Designing an antibody Fv against a bacterial nucleotidyltransferase

A valine stands out on one helix of this bacterial nucleotidyltransferase, a small greasy side chain among charged glutamates, lysine and arginine. That helix and a nearby loop form most of the site for our binder, an antibody Fv with a heavy chain (HC) and a light chain (LC). Every structure here is computed, and each verdict on binding comes from assessing those models, with nothing measured.

Target sequence: MIHAGNNMTELTESKLVEITERLVHALHPKQVVLFGSHAWGQPHKDSDADLLVIVEKEGEPGYRLAQQAYRALYGVRYPCDVIVHTAEEVERAKQVKTSLLRRIVEQGRVLYG

Starting design: VH: QVQLVQSGAEVKKPGSSVKVSCKASGGTFNERGIGWVRQAPGQGLEWMGVIFRVVRYTDYPQRFQGRVTITADESTATAYMELRSLRSDDTAVYYCARIDFLPDGGSVPLYWGQGTLVTVSS VL: DIQMTQSPSSLSASVGDRVTITCRASDMDDNDLNWYQHKPGEAPKLLIYSASTLQTGVPSRFSGSGSGTDFTLTINNLQPEDFATYYCQQGDPTPWSFGGGTKVEIK

Co-folded model of the target and the binder:
């Protein structure tokens, strides 16, 4: 049984599939990576689905890509927190020991790519 | 225009396998899931499983686990459902369906193939 | 896996009647419950999604209600084209499942 009776809405595999396919359709990314408590920690009832979308495009402002990601997730019935970065930005961030992007790449769950 | 075209009817012996194909046209295949449903004579609709190829996800009801395999071939825009160790009670019409996203979240089998009759008899 | 219990299994009704079909899920928490109409020789047709939202092109005499584990499809002012079998279907989590069906027959 996936639910134990008095359930809050859970982040099911089918919700992750929906989230990922919406992002892939909208952004055509290189990768989509789940991070945060659902990937490396202890999710609680208020935990968002934390997602990194890695794109190839350069020159596109990050805020514009984030807007596209949130539009693609409109209607999804689970709270999502999405960041979008280029592959180049991710490679640079991996050189910084304490960077969040390094942790995501090293410890996150790859959903696409 | 979304279209799903399935392979033709088949007659099979008990203990054998069947592999039904479902070819998509109208650009529907690569970014959508494909599900499979059957209906035996005088019975209701029965979910058999789903594939979301882009994210490498498949899932099957417990009663089909181990007997059914759903696959997809992007190059031909075709999904397949293989049912093994056939029994006479597997006689049914088998449908494929494209899984579409709903405006308020979630997804459903929305566009359906024409159905494929599989008859299992000795 | 989620089990869907649908009742009644069949009913007889006349044109103009109001009919009510129920569906109970063994476990559900997000109202991802859909209703389909199925006629012999045709593919199933989506009527209601997310428990209560009417699919585009479906007559307003169809309505859905319910939450949690108990759901209802209502057909008001039954029309000749409404004699069919109706199925509920849970759409999250996977694997999905259908109810056993309710055949609506002419009295």
């Amino acid at each position: 049984m996936i639910h134990a009776g008095n359930n809050m809405t859970e982040l099911t595999e089918s919700k992750l599939v929906e989230i990922t396919e919406r992002l892939v359709h909208a952004l055509h990314p290189k990768q989509v990576v789940l991070f945060g408590s659902h990937a490396w920690g202890q999710p609680h009832k208020d935990s968002d689905a934390d997602l990194l979308v890695i794109v190839e495009k350069e020159g596109e402002p990050g805020y514009r890509l984030a807007q596209q990601a949130y539009r693609a997730l409109y209607g999804v019935r689970y709270p999502c927190d999405v960041i979008v970065h280029t592959a180049e930005e991710v490679e640079r961030a991996k050189q910084v020991k304490t960077s969040l992007l390094r942790r995501i790449v090293e410890q996150g769950r790859v959903l696409y790519g | 225009q979304v279209q799903l075209v399935q392979s033709g009817a088949e007659v099979k012996k008990p203990g054998s396998s069947v592999k039904v194909s479902c070819k998509a046209s109208g650009g529907t295949f690569n970014e959508r899931g494909i599900g499979w449903v059957r209906q035996a004579p005088g019975q209701g609709l029965e979910w058999m499983g789903v594939i979301f190829r882009v994210v490498r996800y498949t899932d099957y009801p417990q009663r089909f686990q181990g007997r059914v395999t759903i696959t997809a071939d992007e190059s031909t825009a075709t999904a397949y459902m293989e049912l093994r160790s056939l029994r006479s009670d597997d006689t049914a019409v088998y449908y494929c369906a494209r899984i579409d996203f709903l405006p308020d979240g979630g997804s459903v089998p929305l566009y359906w193939g024409q159905g494929t009759l599989v008859t299992v008899s000795s | 896996d989620i089990q869907m219990t649908q009742s009644p299994s069949s009913l007889s009704a006349s044109v103009g009647d109001r009919v009510t079909i129920t569906c109970r899920a063994s476990d559900m928490d997000d109202n991802d419950l859909n209703w389909y109409q199925h006629k012999p020789g045709e593919a199933p047709k989506l009527l209601i999604y997310s428990a209560s939202t009417l699919q585009t092109g479906v007559p307003s005499r169809f309505s859905g209600s319910g939450s949690g584990t108990d759901f209802t499809l209502t057909i008001n002012n039954l029309q000749p084209e409404d004699f069919a079998t109706y199925y509920c279907q849970q759409g999250d989590p996977t694997p999905w499942s259908f109810g056993g069906g309710t055949k609506v027959e002419i009295k």

Numbering runs sequentially along each chain, without an antibody scheme. Binder residues carry HC or LC, and unprefixed residues belong to the target. At the start, CDR-H2 covers that valine, Val17, while CDR-H3 lies across Glu18, Glu21 and Arg22, and light-chain aspartates pair with Lys15 and Arg77. Each mutant is built on and compared with the best design so far, called the reference.

What does LC D27G do in CDR-L1? Result: it is predicted to be tolerated, and the reference stays. LC Asp27 rests against Met1, whereas glycine keeps no lasting contact. That touch at the target's N-terminus seems to contribute little.

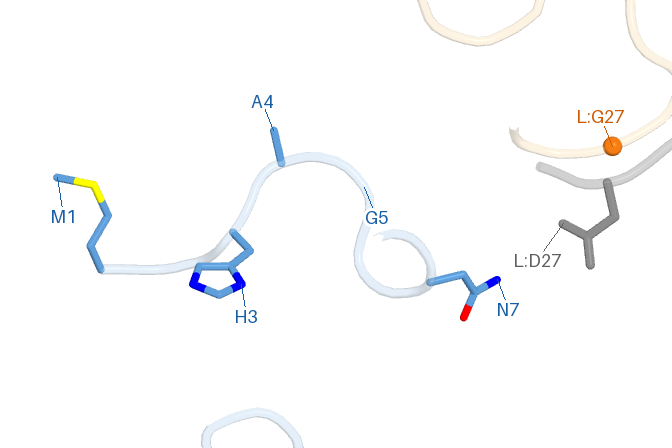
LC D27G near Met1 and His3, with the old side chain in gray, the new residue in orange and target residues in blue. Only one of the repeated predictions is pictured each time, with dashes for its possible hydrogen bonds; the text follows the consensus of the predictions, so the two can differ.

How does HC F52N + LC D27G + LC P93I fare? Result: it comes out far behind in the prediction. In the reference, HC Phe52 of CDR-H2 lies against Val17 and Glu21, LC Asp27 meets Met1, and LC Pro93 of CDR-L3 grazes Ser14. The mutant cannot be placed reliably, so its contacts are unknown. Swapping an aromatic ring for a small polar amide over Val17 is a plausible cause, but this combination cannot establish it.

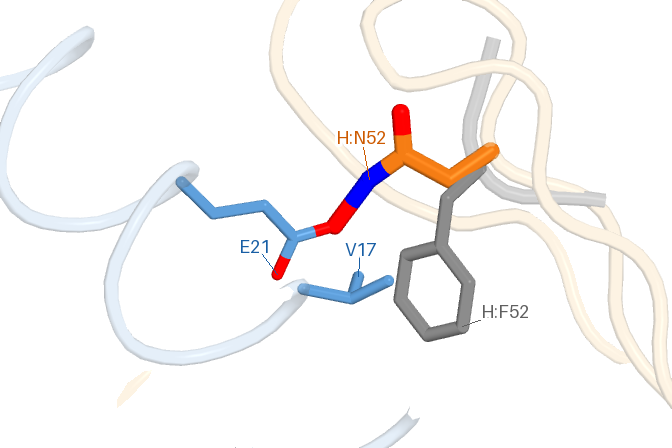
HC F52N beside Val17 and Glu21.

What about HC F101Y, which adds a hydroxyl in CDR-H3? Result: the mutant is predicted to bind far better and becomes the reference. HC Phe101 leans on Glu18, Glu21 and Arg22. Tyrosine gives up Arg22 but stays against both glutamates and forms a hydrogen bond to Glu21. A carboxylate is a good partner for a hydroxyl, which may explain the gain. LC Asp92 and LC Pro93 also settle against Thr12, so the benefit may not be purely local.

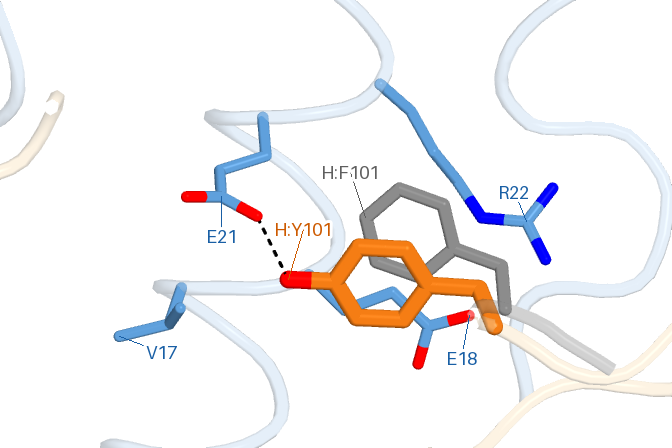
HC F101Y among Val17, Glu18, Glu21 and Arg22.

What happens when LC S50E puts an acid in CDR-L2? Result: the mutation is predicted to be severely damaging. The hydrogen bond from LC Ser50 to Arg77 becomes a salt bridge, while HC Asp104 loses its own salt bridge and backbone hydrogen bond to that arginine. HC Arg32 replaces HC Glu31 against His25, and packing appears at Arg22 and Ser14. The acids may compete for Arg77, though the contacts do not explain so large a drop.

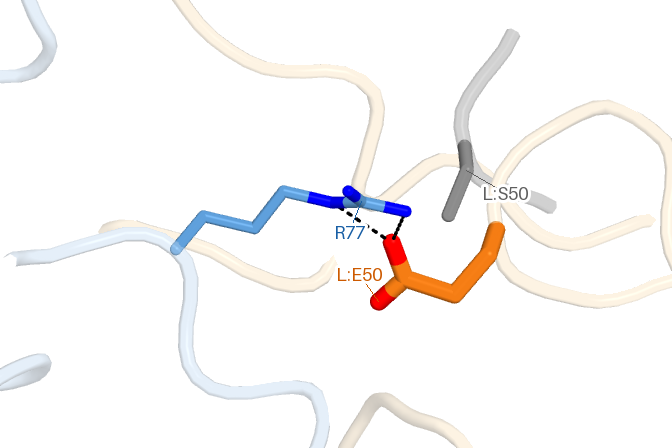
LC S50E next to Arg77.

Where does HC F52Y + HC Y57W + HC G105Y land? Result: far behind the reference in the prediction. All three residues grow, and no dependable model of the complex emerges. Beforehand, HC Phe52 and HC Tyr57 share Val17 and touch Glu21 and Glu13 respectively, while the backbone of HC Gly105 in CDR-H3 hydrogen bonds to Gly75 and Arg77. Glycine lets a loop approach closely, so tyrosine could obstruct it, but crowding in CDR-H2 is also possible.

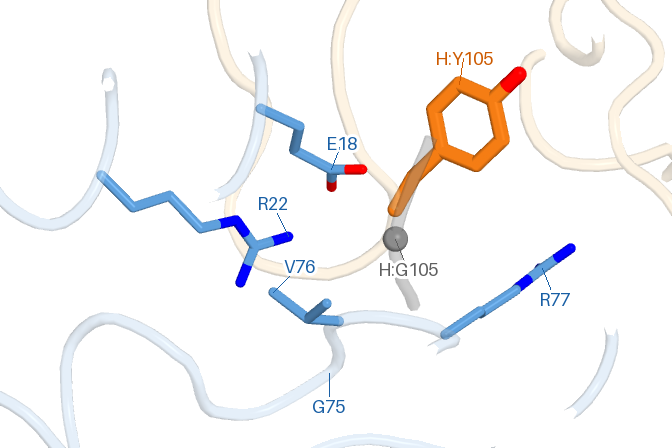
HC G105Y with Glu18, Arg22, Gly75, Val76 and Arg77.

How does CDR-H3 respond to HC Y101S + HC L102I + HC D104N? Result: this mutant is predicted to bind much worse. Serine removes the ring that HC Tyr101 lays against Glu18 and Glu21. Isoleucine adds a branch near the backbone where HC Leu102 hydrogen bonds to Arg22, and asparagine removes the charge that pairs HC Asp104 with Arg77. With the mutant's placement uncertain, the blame cannot be divided.

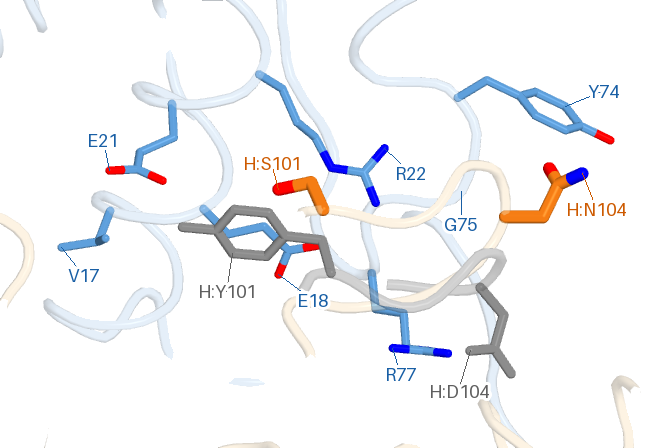
HC Y101S + HC D104N with Glu18, Glu21, Arg22 and Arg77.

What comes of HC Y101F + HC L102P + LC T94Y? Result: it comes out ahead in the prediction, and all three mutations carry forward. HC Phe101 loses the hydrogen bond to Glu21 and regains Arg22. HC Pro102 keeps leucine's backbone hydrogen bond to Arg22, and in CDR-L3, LC Tyr94 lies against Ser14, where threonine made a backbone hydrogen bond.

Elsewhere, HC Pro103 gains a backbone hydrogen bond with Gly75, HC Arg32 meets His25 and HC Val55 meets Glu21, while HC Tyr57 leaves Glu13 and HC Asp104 releases Arg77. Since tyrosine earlier beat phenylalanine at HC 101, the gain probably comes from proline stiffening the loop, the larger surface of LC Tyr94, or both, but neither is tested alone.

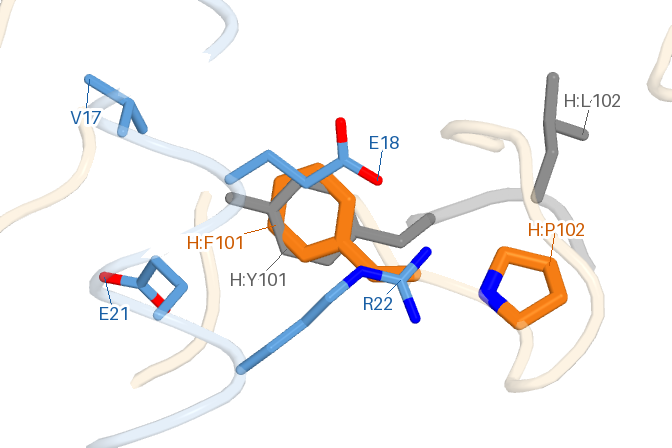
HC Y101F + HC L102P beside Val17, Glu18, Glu21 and Arg22.

What is the effect of HC V54I + HC P102E + LC P93A? Result: the set is predicted to be highly damaging. In the reference, HC Val54 of CDR-H2 touches Tyr112, the HC Pro102 backbone holds Arg22, and LC Pro93 only brushes Ser14. Isoleucine might crowd Tyr112, or glutamate might loosen CDR-H3 and repel the helix's acids, but there is no trustworthy structure to decide between them.

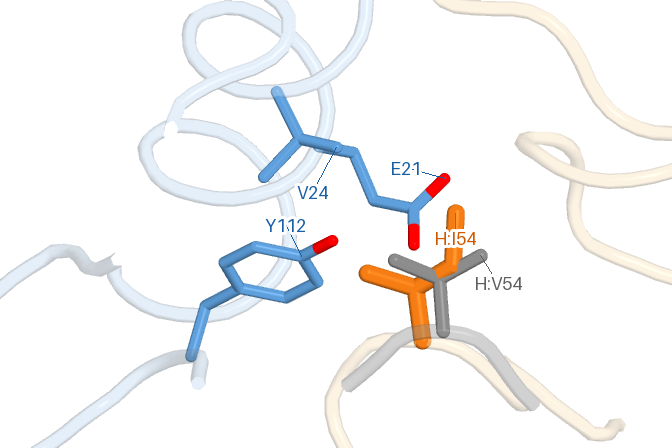
HC V54I near Glu21, Val24 and Tyr112.

How does HC Y57D + LC D92T + LC Y94L compare? Result: it is predicted to bind far worse. The mutations remove the aromatic rings on Val17 and Ser14, along with the LC Asp92 side chain, whose residue hydrogen bonds to Ser14 and forms a salt bridge with Lys15. The new contacts cannot be read with confidence. Aspartate looks a poor neighbor for nonpolar Val17, although any of the three could contribute.

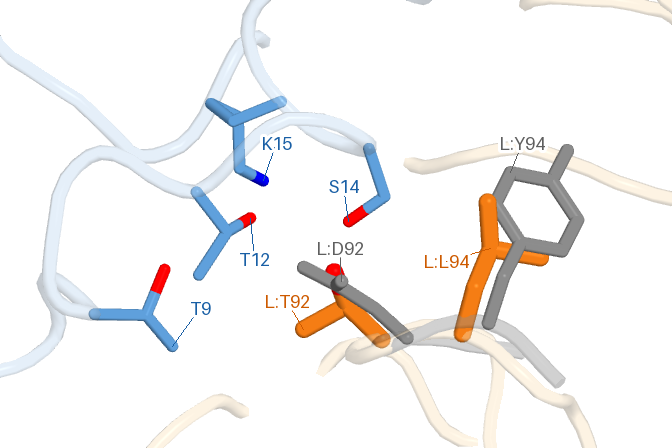
LC D92T + LC Y94L with Thr9, Thr12, Ser14 and Lys15.

And HC Y57F, which removes only a hydroxyl? Result: it comes out about level in the prediction and is not kept. Phenylalanine covers Val17 as tyrosine does, suggesting that the hydroxyl is dispensable. HC Glu31 gains a hydrogen bond to His28 and HC Val55 slips off Glu21, with no evident net effect.

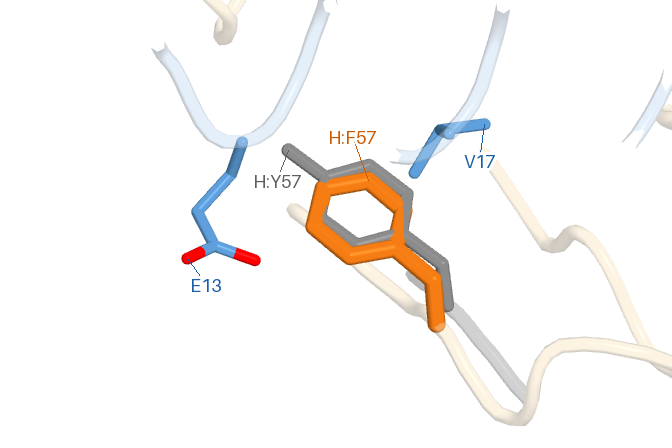
HC Y57F beside Glu13 and Val17.

What does HC P103L change in CDR-H3? Result: leucine is predicted to be tolerated, leaving the reference in place. Both residues make the same main-chain hydrogen bond with the Gly75 backbone, which may be why the swap matters little. HC Glu31 again picks up His28.

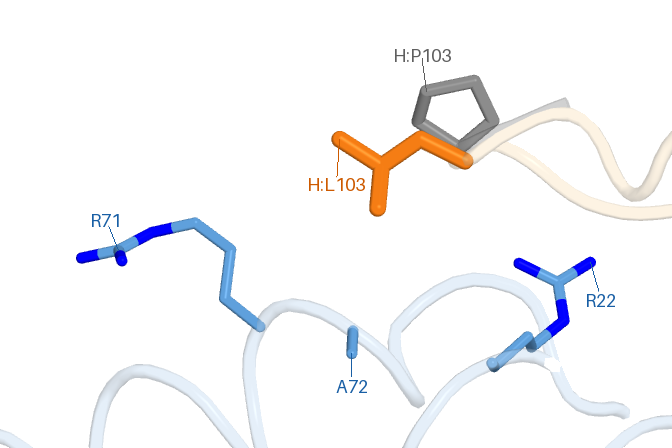
HC P103L near Arg22, Arg71 and Ala72.

How does HC R32Y play out in CDR-H1? Result: predicted binding is about the same, so arginine stays. Either side chain rests against His25, apparently with no need for a positive charge. Added contacts from HC Tyr57 to Glu13 and from LC Tyr94 to Val17 bring no clear advantage.

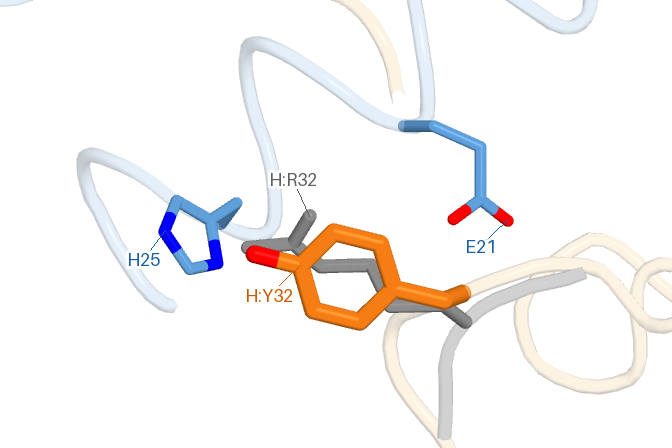
HC R32Y with Glu21 and His25.

What follows from LC D92Y in CDR-L3? Result: the mutation is predicted to be advantageous and joins the reference. LC Asp92 has a hydrogen bond to Ser14 and a salt bridge with Lys15. Tyrosine instead lies along both residues and hydrogen bonds to Thr12. Exposed salt bridges often yield little because water competes for the charges, so broader packing with a new hydrogen bond may be the better trade.

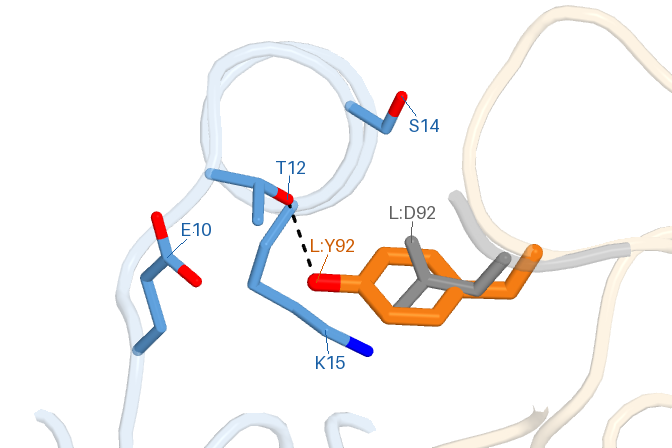
LC D92Y among Glu10, Thr12, Ser14 and Lys15.

What does HC F52N do by itself? Result: it falls far behind in the prediction. HC Phe52 covers Val17 and Glu21, and with asparagine there the Fv has no convincing position on the target. This time the mutation is isolated, which suggests that the ring anchors CDR-H2 and that its loss could account for the earlier triple mutant containing it.

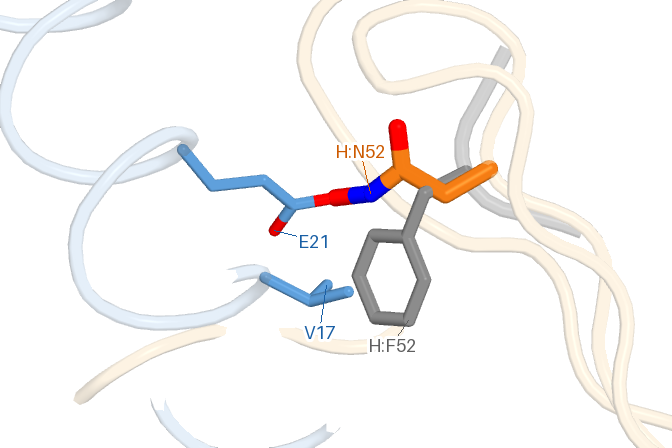
HC F52N with Val17 and Glu21.

The best design overall carries HC L102P + LC D92Y + LC T94Y, with HC Phe101 back in place, and is predicted to bind far better than the start.

Final design: VH: QVQLVQSGAEVKKPGSSVKVSCKASGGTFNERGIGWVRQAPGQGLEWMGVIFRVVRYTDYPQRFQGRVTITADESTATAYMELRSLRSDDTAVYYCARIDFPPDGGSVPLYWGQGTLVTVSS VL: DIQMTQSPSSLSASVGDRVTITCRASDMDDNDLNWYQHKPGEAPKLLIYSASTLQTGVPSRFSGSGSGTDFTLTINNLQPEDFATYYCQQGYPYPWSFGGGTKVEIK

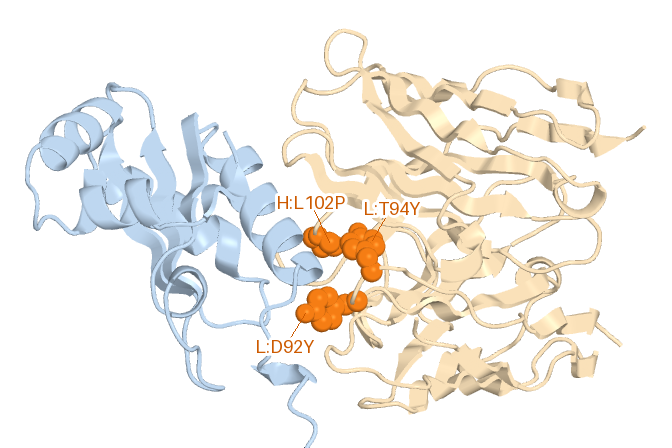
The whole final complex, with the target in pale blue, the binder in pale orange and side chains that differ from the start as orange spheres.

For this target, the predictions favor nonpolar cover over Val17: phenylalanine at HC 52, tyrosine or phenylalanine at HC 57, and HC Val55 alongside, with HC Val54 reaching Tyr112. They favor an aromatic ring at HC 101 across Glu18 and Glu21, where tyrosine wins the only direct comparison, and a CDR-H3 backbone that hydrogen bonds to Arg22 and Gly75, as it does with prolines at HC 102 and HC 103. Around Thr12, Ser14 and Lys15 they favor tyrosine at LC 92, accompanied in the best design by LC Tyr94 and a salt bridge from LC Asp30 to Lys15.

The clearest things to avoid are asparagine at HC 52 and glutamate at LC 50, despite the latter's salt bridge to Arg77. The predictions also go against combinations that strip rings from the interface or add bulk to both CDR-H2 and HC Gly105, though they cannot single out the mutation responsible.